# Interface edits in a minibinder against a Lachnospiraceae phage tail protein

## The starting interface

The starting design is an 88-residue helical minibinder that meets its target mainly through helices 2 and 3. The target is a phage tail protein from Lachnospiraceae, or possibly one domain of it.

Target sequence: MAKVYKTKSGDTWDIVAKEVYGDELYTSFLMGNNQKYLDYFIFPEGLLLEIQDKPDNDDDFLPDWRR

Starting binder sequence: SDEELLEGAEEVLEAFKSVSDDPEIAEKMESKFKEAIKNGVSPRSALIMLVIQAQLLIERMIEQGSEIDEEKAKEAEDFLADLLESLQ

Backbone model:
């Protein structure tokens, strides 16, 4: 089930990935699912990010050496 | 080191420019990257985000059938993937 994360001022993609997925290695997954905000490095308050469920097979989104 | 990370950012932008024909895109990427560091984002985190940004933009150009040099696109994608792996 997908949910929505409302950004706080000062959030970055890696901070949000750690918050919502527990691991900043999901930064690319988060960015790939929210490409309309791709220009941001630091978020303002109030953007709504789509939080897709983690893929069932983590091998597709995590580097092999990080397993 | 921070110097190596900033050199990496220059390499990412050059790789992206070799694929993209719109210089304004690369200029905006660089400007946002530098602004993020100025506002306290670590150079490592900023570089990771820059690499991913470049990857996604190149993928979009390929999917849209943009008129791009396929050999340069593959070279850029290989470089970006290797760099990202070294950062994470």
């Amino acid at each position: 089930m997908a949910k929505v994360y409302k950004t706080k001022s000062g959030d970055t993609w890696d901070i949000v990935a750690k918050e919502v997925y527990g691991d900043e290695l999901y930064t690319s997954f988060l960015m790939g699912n929210n490409q309309k905000y791709l220009d941001y490095f630091i978020f303002p308050e109030g953007l709504l990010l789509e939080i897709q469920d983690k893929p069932d097979n983590d091998d597709d989104f995590l580097p092999d050496w990080r397993r | 080191s921070d110097e190596e990370l900033l050199e990496g950012a220059e390499e990412v932008l050059e790789a992206f420019k070799s694929v993209s024909d719109d210089p304004e895109i690369a200029e905006k990427m660089e400007s946002k990257f530098k602004e993020a560091i100025k506002n306290g984002v670590s150079p490592r985190s900023a570089l990771i985000m820059l690499v991913i940004q470049a990857q996604l933009l190149i993928e979009r150009m390929i999917e849209q059938g943009s008129e791009i040099d396929e050999e340069k696109a593959k070279e850029a994608e290989d470089f970006l993937a290797d760099l990202l792996e070294s950062l994470q």

Every structure and every statement about binding here comes from prediction, not measurement.

The binder surrounds target Phe41 with Lys32, Phe33 and Ala36 from helix 2 and Met49, Leu50 and Gln53 from helix 3. Binder Ile52 and Leu56 lie against the target helix bearing Met31. Polar contacts flank these patches: binder Lys28 forms a salt bridge with target Asp39, while binder Ser45 and Arg60 hydrogen-bond to target Asp14 and Gln35, respectively.

Each design is made from, and compared with, the best design so far, called the baseline. All edits are to the binder.

## The surfaces around target Phe41 and Met31

Design 1 combines p.Lys32Arg, p.Leu56Glu and p.Glu85Lys, and is predicted to bind far more weakly. In the baseline, binder Lys32 rests on target Phe41, Leu56 covers target Met31, Gly32 and Leu38, and Glu85 in helix 4 meets target Trp65. The edited binder cannot be placed reliably, so its contacts are unknown. A carboxylate on the nonpolar patch under position 56 is a plausible cause, but the edits are not separated.

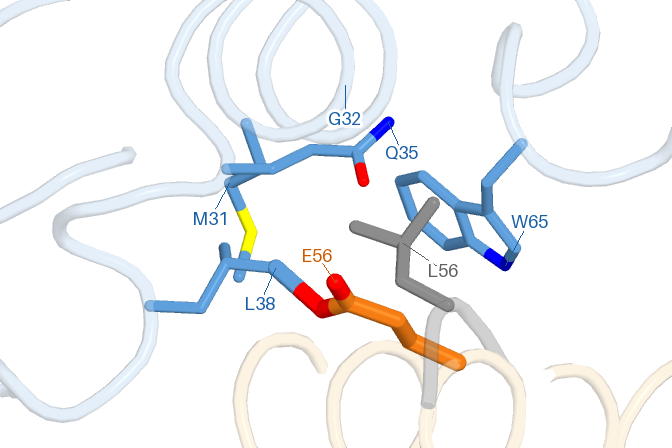
The p.Leu56Glu site, with the old side chain in gray, the new one in orange, and target Met31, Gly32, Gln35, Leu38 and Trp65 in blue. The close-ups each come from a single predicted structure, whose polar contacts are dashed; the text goes by what most predictions agree on, which may be fewer bonds.

Design 2 carries p.Lys32Leu, p.Leu56Gly and p.Leu57Lys, and computed binding goes down sharply. Again no dependable complex emerges. Glycine removes the side chain that covers target Met31 and may loosen helix 3, while lysine puts a charge where binder Leu57 only grazes target Leu38. Either could contribute, as could the change beside target Phe41.

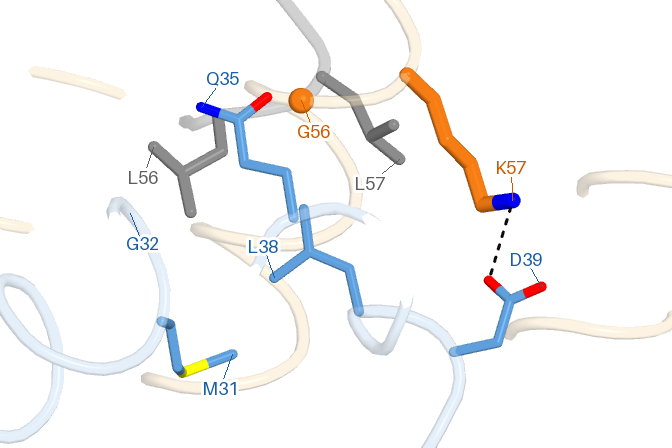
The p.Leu56Gly and p.Leu57Lys edits with target Met31, Gly32, Gln35, Leu38 and Asp39.

With p.Ala36Leu alone, design 3 is predicted to bind much more weakly. The methyl group of binder Ala36 fits against target Phe41 and Ile42, whereas the leucine variant has no trustworthy placement. The likely reading is that this part of helix 2 lies too close to the target for a larger side chain.

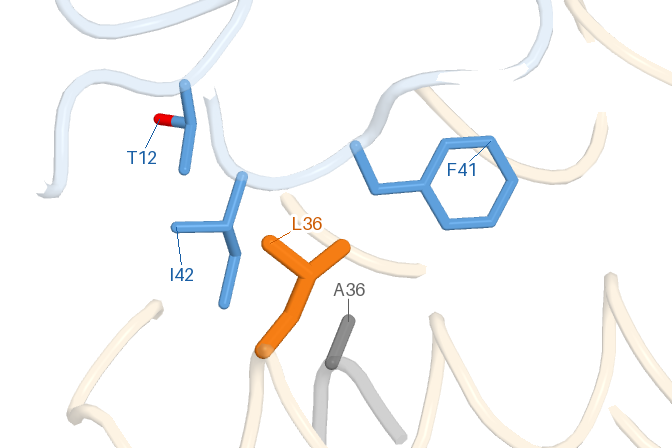
The p.Ala36Leu edit beside target Thr12, Phe41 and Ile42.

Design 4 introduces p.Lys32Tyr, and computed binding falls steeply. The original lysine lies against target Phe41, presumably through its flexible hydrocarbon stem. With tyrosine the binding arrangement is uncertain, perhaps because a rigid ring cannot follow the same path. An edit at binder position 32 can thus be costly by itself, which cautions against attributing designs 1 and 2 solely to position 56.

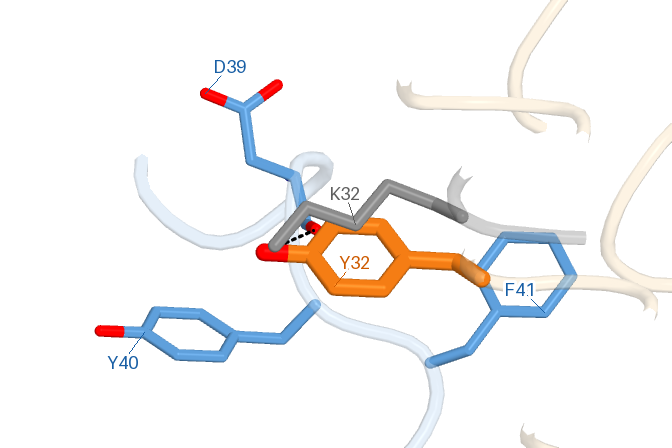
The p.Lys32Tyr edit with target Asp39, Tyr40 and Phe41.

Design 5, p.Val41Ala, is predicted to bind more weakly. This binder residue sits in the loop between helices 2 and 3 and touches target Ile42 both before and after the edit. Alanine probably buries less of that nonpolar side chain.

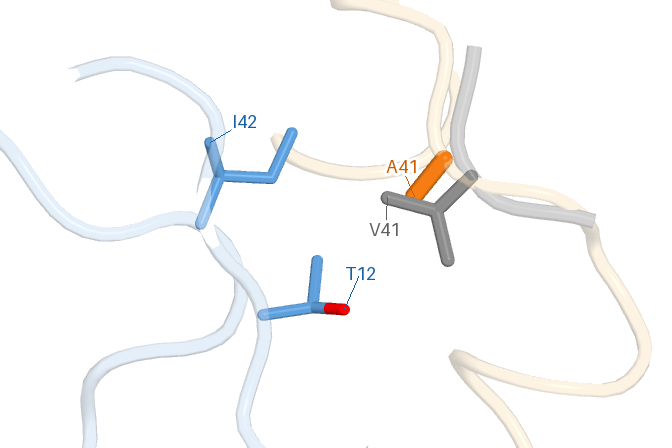
The binder's p.Val41Ala edit near target Thr12 and Ile42.

In design 6, p.Leu56Met lowers computed binding. Methionine keeps the leucine's contacts with target Met31, Gly32 and Leu38 and also reaches target Ser28. The contacts alone do not explain the decline, although branched leucine may fit better or lose less freedom on binding.

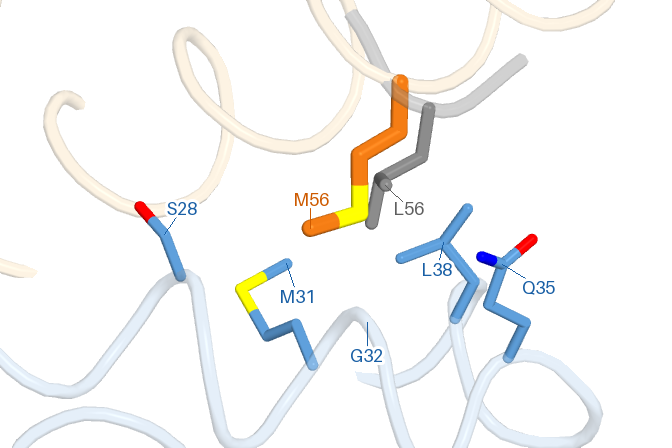
The p.Leu56Met edit against target Ser28, Met31, Gly32, Gln35 and Leu38.

Design 7 makes the edit p.Ala36Pro and is predicted to bind far more weakly. The alanine's fit against target Phe41 and Ile42 gives way to a complex too uncertain to interpret. Proline lacks the backbone hydrogen that a helix uses for bonding, so it may distort helix 2 where it meets the target.

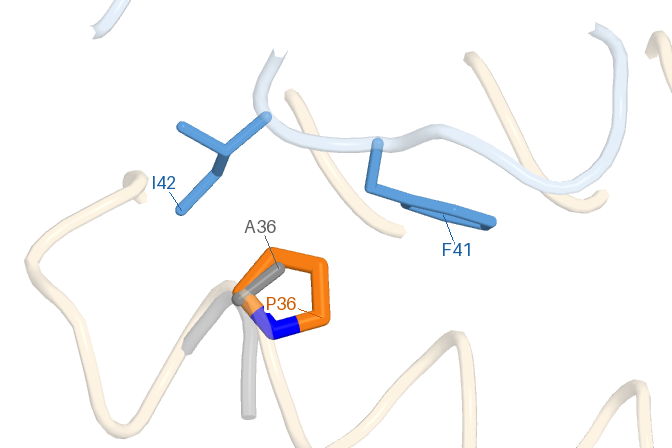
The p.Ala36Pro edit with target Phe41 and Ile42.

## Helix 3 and the interface margins

Design 8 joins p.Asn39Ser, p.Ala46Arg and p.Ile52Val, and computed binding drops by a large margin. Binder Ile52 spans target Thr27, Ser28 and Met31, but the shorter valine retains only Met31. Binder position 39 in helix 2 stays marginal, skimming target Gly10 and Thr12 as well as Ile42, and position 46 trades a glancing contact with target Phe41 for one with Asp14.

Contacts also move elsewhere. Binder Lys28 loses target Asp39, and binder Val41 leaves target Ile42 while gaining a backbone hydrogen bond to Asp14. Binder Met29 and Glu35 now meet target Phe41 and Ile42, respectively. This suggests that the binder sits differently, though no single edit can be held responsible.

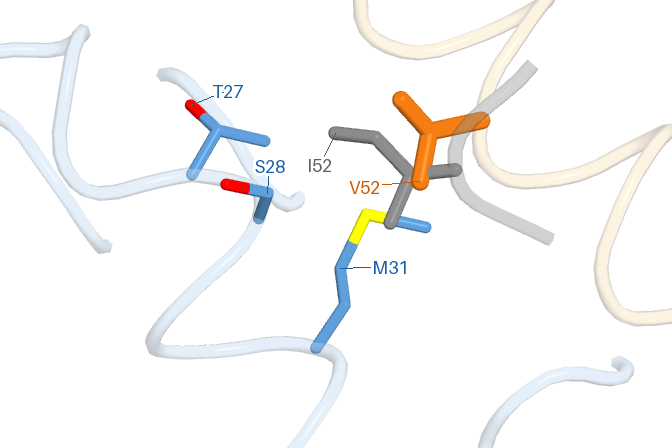
The p.Ile52Val edit facing target Thr27, Ser28 and Met31.

Design 9 carries p.Glu85Tyr, and computed binding is essentially unchanged. Glutamate and tyrosine both lie against target Trp65, so an aromatic partner on helix 4 offers no evident advantage. The edit is not kept.

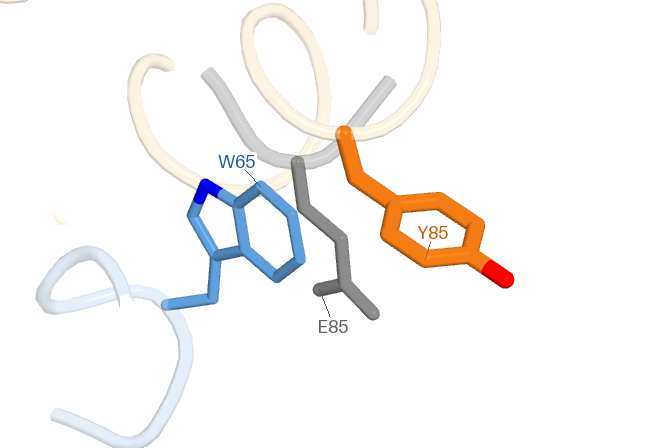
The p.Glu85Tyr edit beside target Trp65.

Design 10, with p.Ile52Leu, p.Gln53Lys and p.Glu85Gln, is predicted to bind much more weakly. Binder Leu52 keeps the isoleucine's partners, while Gln85 no longer holds target Trp65. Binder Lys53 still touches target Phe41 and extends the glutamine's hydrogen bonding from the backbone of target Leu38 to that of Asp39 and Tyr40 as well. One possibility is that these bonds fail to repay the cost of removing water from a charged group, but the lysine's effect is not isolated.

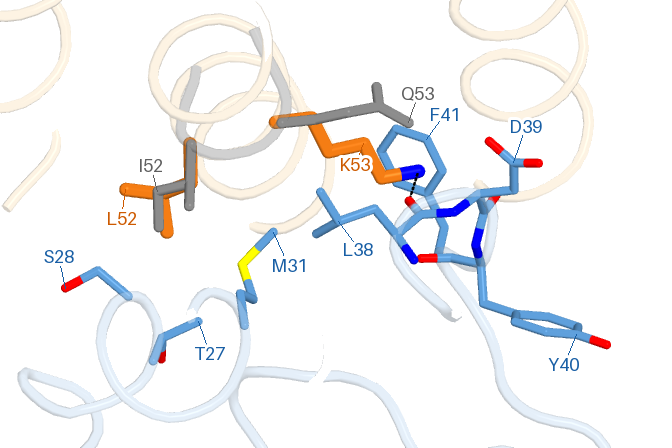
The p.Gln53Lys and p.Ile52Leu edits with target Thr27, Ser28, Met31 and Leu38 through Phe41.

In design 11, p.Lys28Arg leaves predicted binding about level. Arginine preserves the salt bridge from helix 2 to target Asp39, though not the lysine's close packing against it. The starting design remains the baseline.

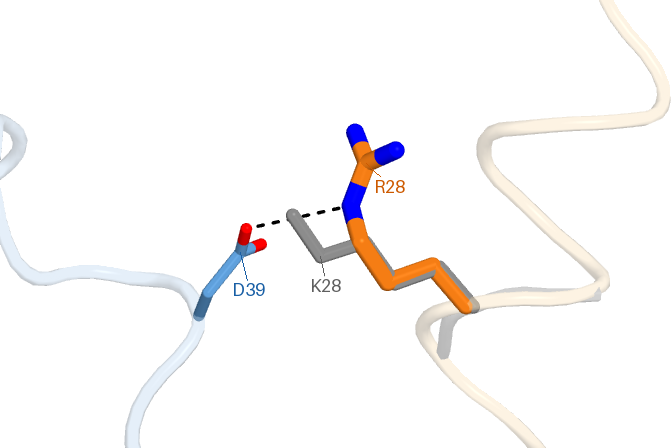
The p.Lys28Arg edit with target Asp39.

## The surface from target Asp14 to Asp39

Design 12 combines p.Ser45Arg, p.Met49Ile and p.Glu77Met, and is predicted to bind more tightly. Where binder Ser45 makes a hydrogen bond to target Asp14, arginine forms a salt bridge and also hydrogen-bonds to target Thr12. One helical turn along, binder Ile49 keeps the methionine's contacts with target Trp13 and Phe41 and exchanges Thr12 for Met31. Binder position 77 in helix 4 has no persistent partner in either form.

Charge pairing and a more compact nonpolar side chain are both plausible contributors, but their shares are unknown. All three edits pass into the new baseline.

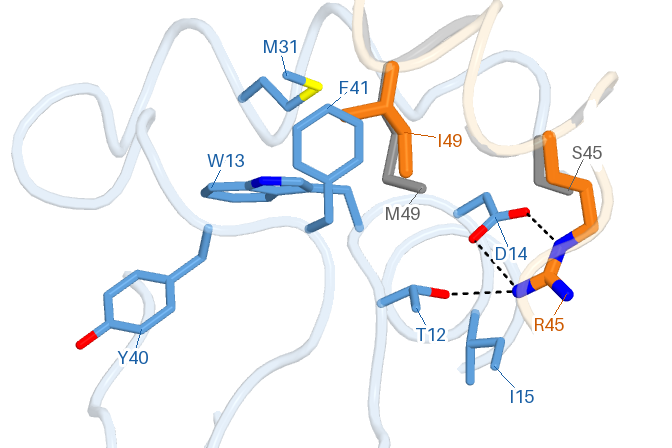
The p.Met49Ile and p.Ser45Arg edits with target residues including Thr12, Trp13, Asp14, Met31 and Phe41.

Design 13 adds p.Gln53Ile, and computed binding goes up. The glutamine touches target Leu38 and Phe41 and hydrogen-bonds to the Leu38 backbone, whereas isoleucine lies between target Met31 and Phe41. Binder Ile49 meanwhile loses target Met31, and binder Leu57 loses target Leu38. A gain despite these losses suggests that nonpolar packing suits this site better than a hydrogen bond does. This design becomes the baseline.

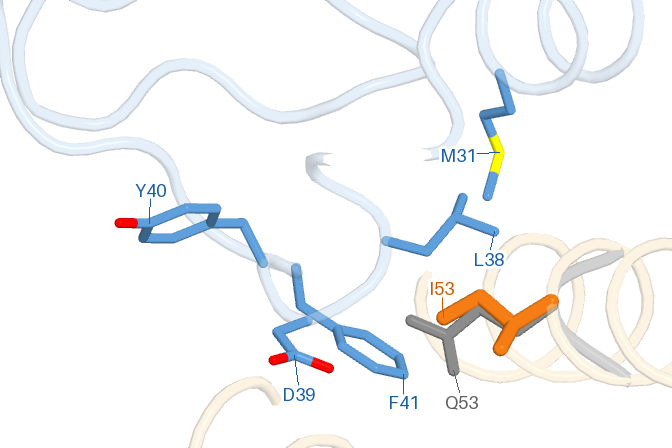
The p.Gln53Ile edit among target Met31, Leu38, Asp39, Tyr40 and Phe41.

Design 14 brings together p.Lys28Arg, p.Ile53Met and p.Glu63Ser, and is predicted to bind more weakly. Binder Met53 keeps target Phe41 but loses Met31, which binder Ile49 regains, and binder Leu56 loses its baseline contact with target Gln35. Binder Arg28 retains the salt bridge, and position 63 makes no lasting contact before or after. Because p.Lys28Arg is neutral in design 11, the methionine is the likeliest cause, although it is not tested alone.

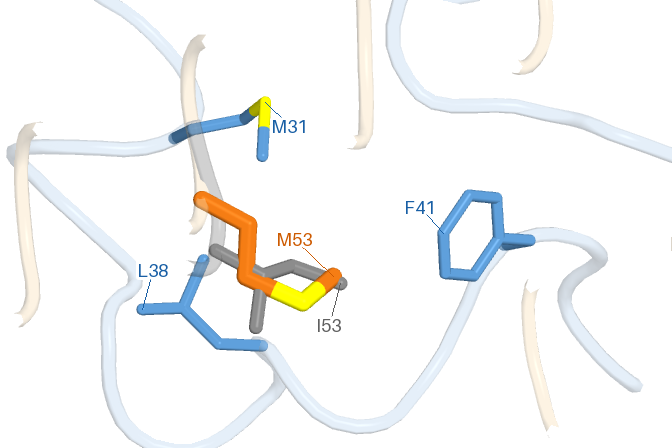
The p.Ile53Met edit with target Met31, Leu38 and Phe41.

With p.Leu50Val in design 15, computed binding goes down. Both side chains touch target Phe41, so no lost partner accounts for the result. Valine is shorter and less favorable in a helix, and it may support the ring less well.

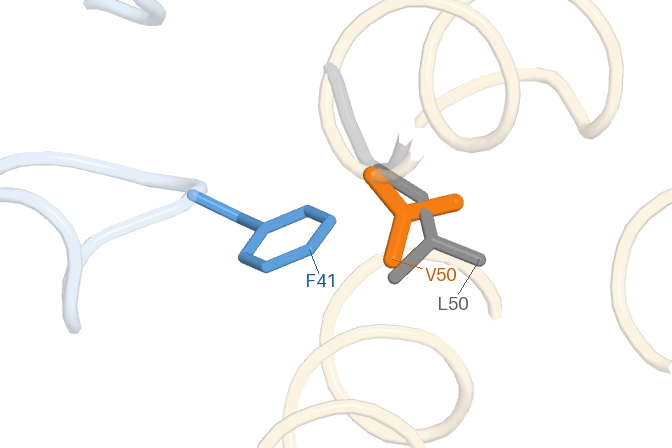
The p.Leu50Val edit next to target Phe41.

Design 16 carries p.Lys28Ser and is predicted to bind about as tightly as the baseline. The serine gives up both the packing and the salt bridge with target Asp39. That ion pair therefore appears to contribute little, perhaps because water competes for it. The baseline keeps its lysine.

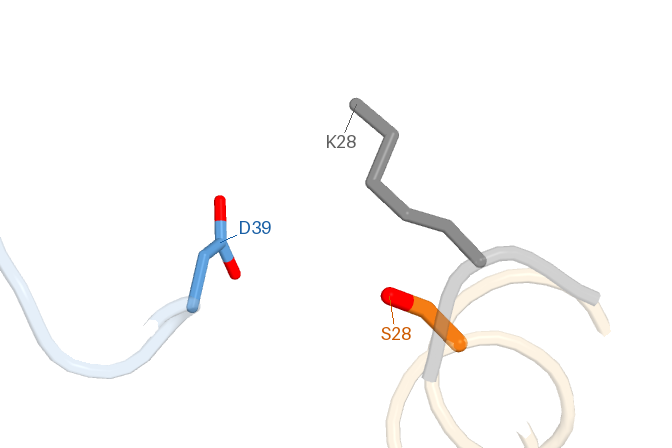
The binder's p.Lys28Ser edit with target Asp39.

In design 17, p.Ile49Tyr sends computed binding far down. Beyond the isoleucine's contacts with target Trp13 and Phe41, tyrosine reaches target Thr27 and Met31 and hydrogen-bonds to Thr12 and Asp14. However, binder Phe33 and Leu50 both lose target Phe41, and binder Ala36 loses target Ile42. The large ring seems to gain its own contacts by prying apart the cluster around target Phe41, and the edit is not kept.

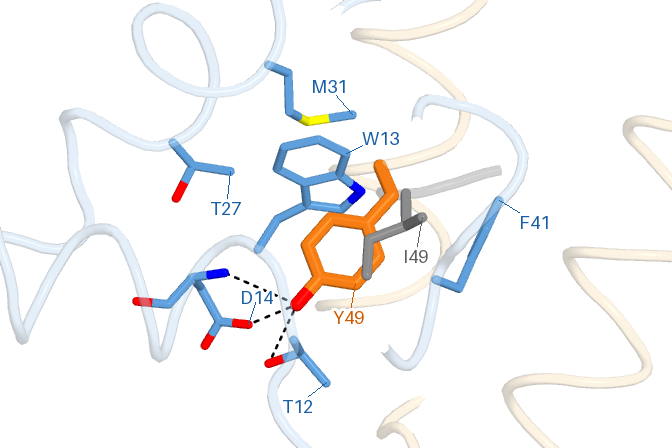
The p.Ile49Tyr edit with target Thr12, Trp13, Asp14, Thr27, Met31 and Phe41.

## The whole interface

Design 13 is the best overall, carrying p.Ser45Arg, p.Met49Ile, p.Gln53Ile and p.Glu77Met. It is predicted to bind far more tightly than the starting design, and its interface is modelled with confidence.

Final binder sequence: SDEELLEGAEEVLEAFKSVSDDPEIAEKMESKFKEAIKNGVSPRRALIILVIIAQLLIERMIEQGSEIDEEKAKEAMDFLADLLESLQ

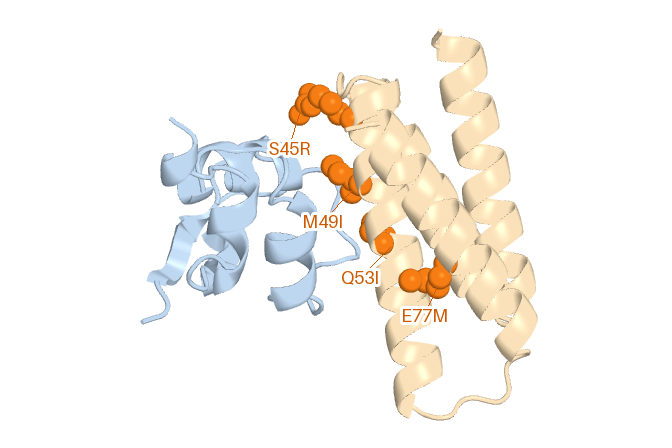
The final complex, with the target in pale blue, the binder in pale orange and the side chains that differ from the start as orange spheres.

The predictions favor a closely fitted, largely nonpolar surface over target Phe41 and Met31. On the binder, Lys32, Phe33, a small Ala36, Ile49 and Leu50 enclose the target's ring, and Val41 covers neighboring target Ile42. Binder Ile53 links the two patches, while the branched aliphatic Ile52 and Leu56 cover the target's Met31 helix. At the margins, binder Arg45 pairs with target Asp14 and binder Arg60 hydrogen-bonds to target Gln35, although neither contribution is isolated. Binder positions 28 and 85 tolerate the single edits tried.

The same predictions disfavor leucine or proline at binder position 36, tyrosine at 32 or 49, shorter side chains at 41 or 50, and methionine at 56. Combined edits also argue, less firmly, against charge at 53 or 56 and against trimming 52 or 56. Across this interface, computed binding appears to depend more on how well nonpolar side chains fit than on added contacts or hydrogen bonds.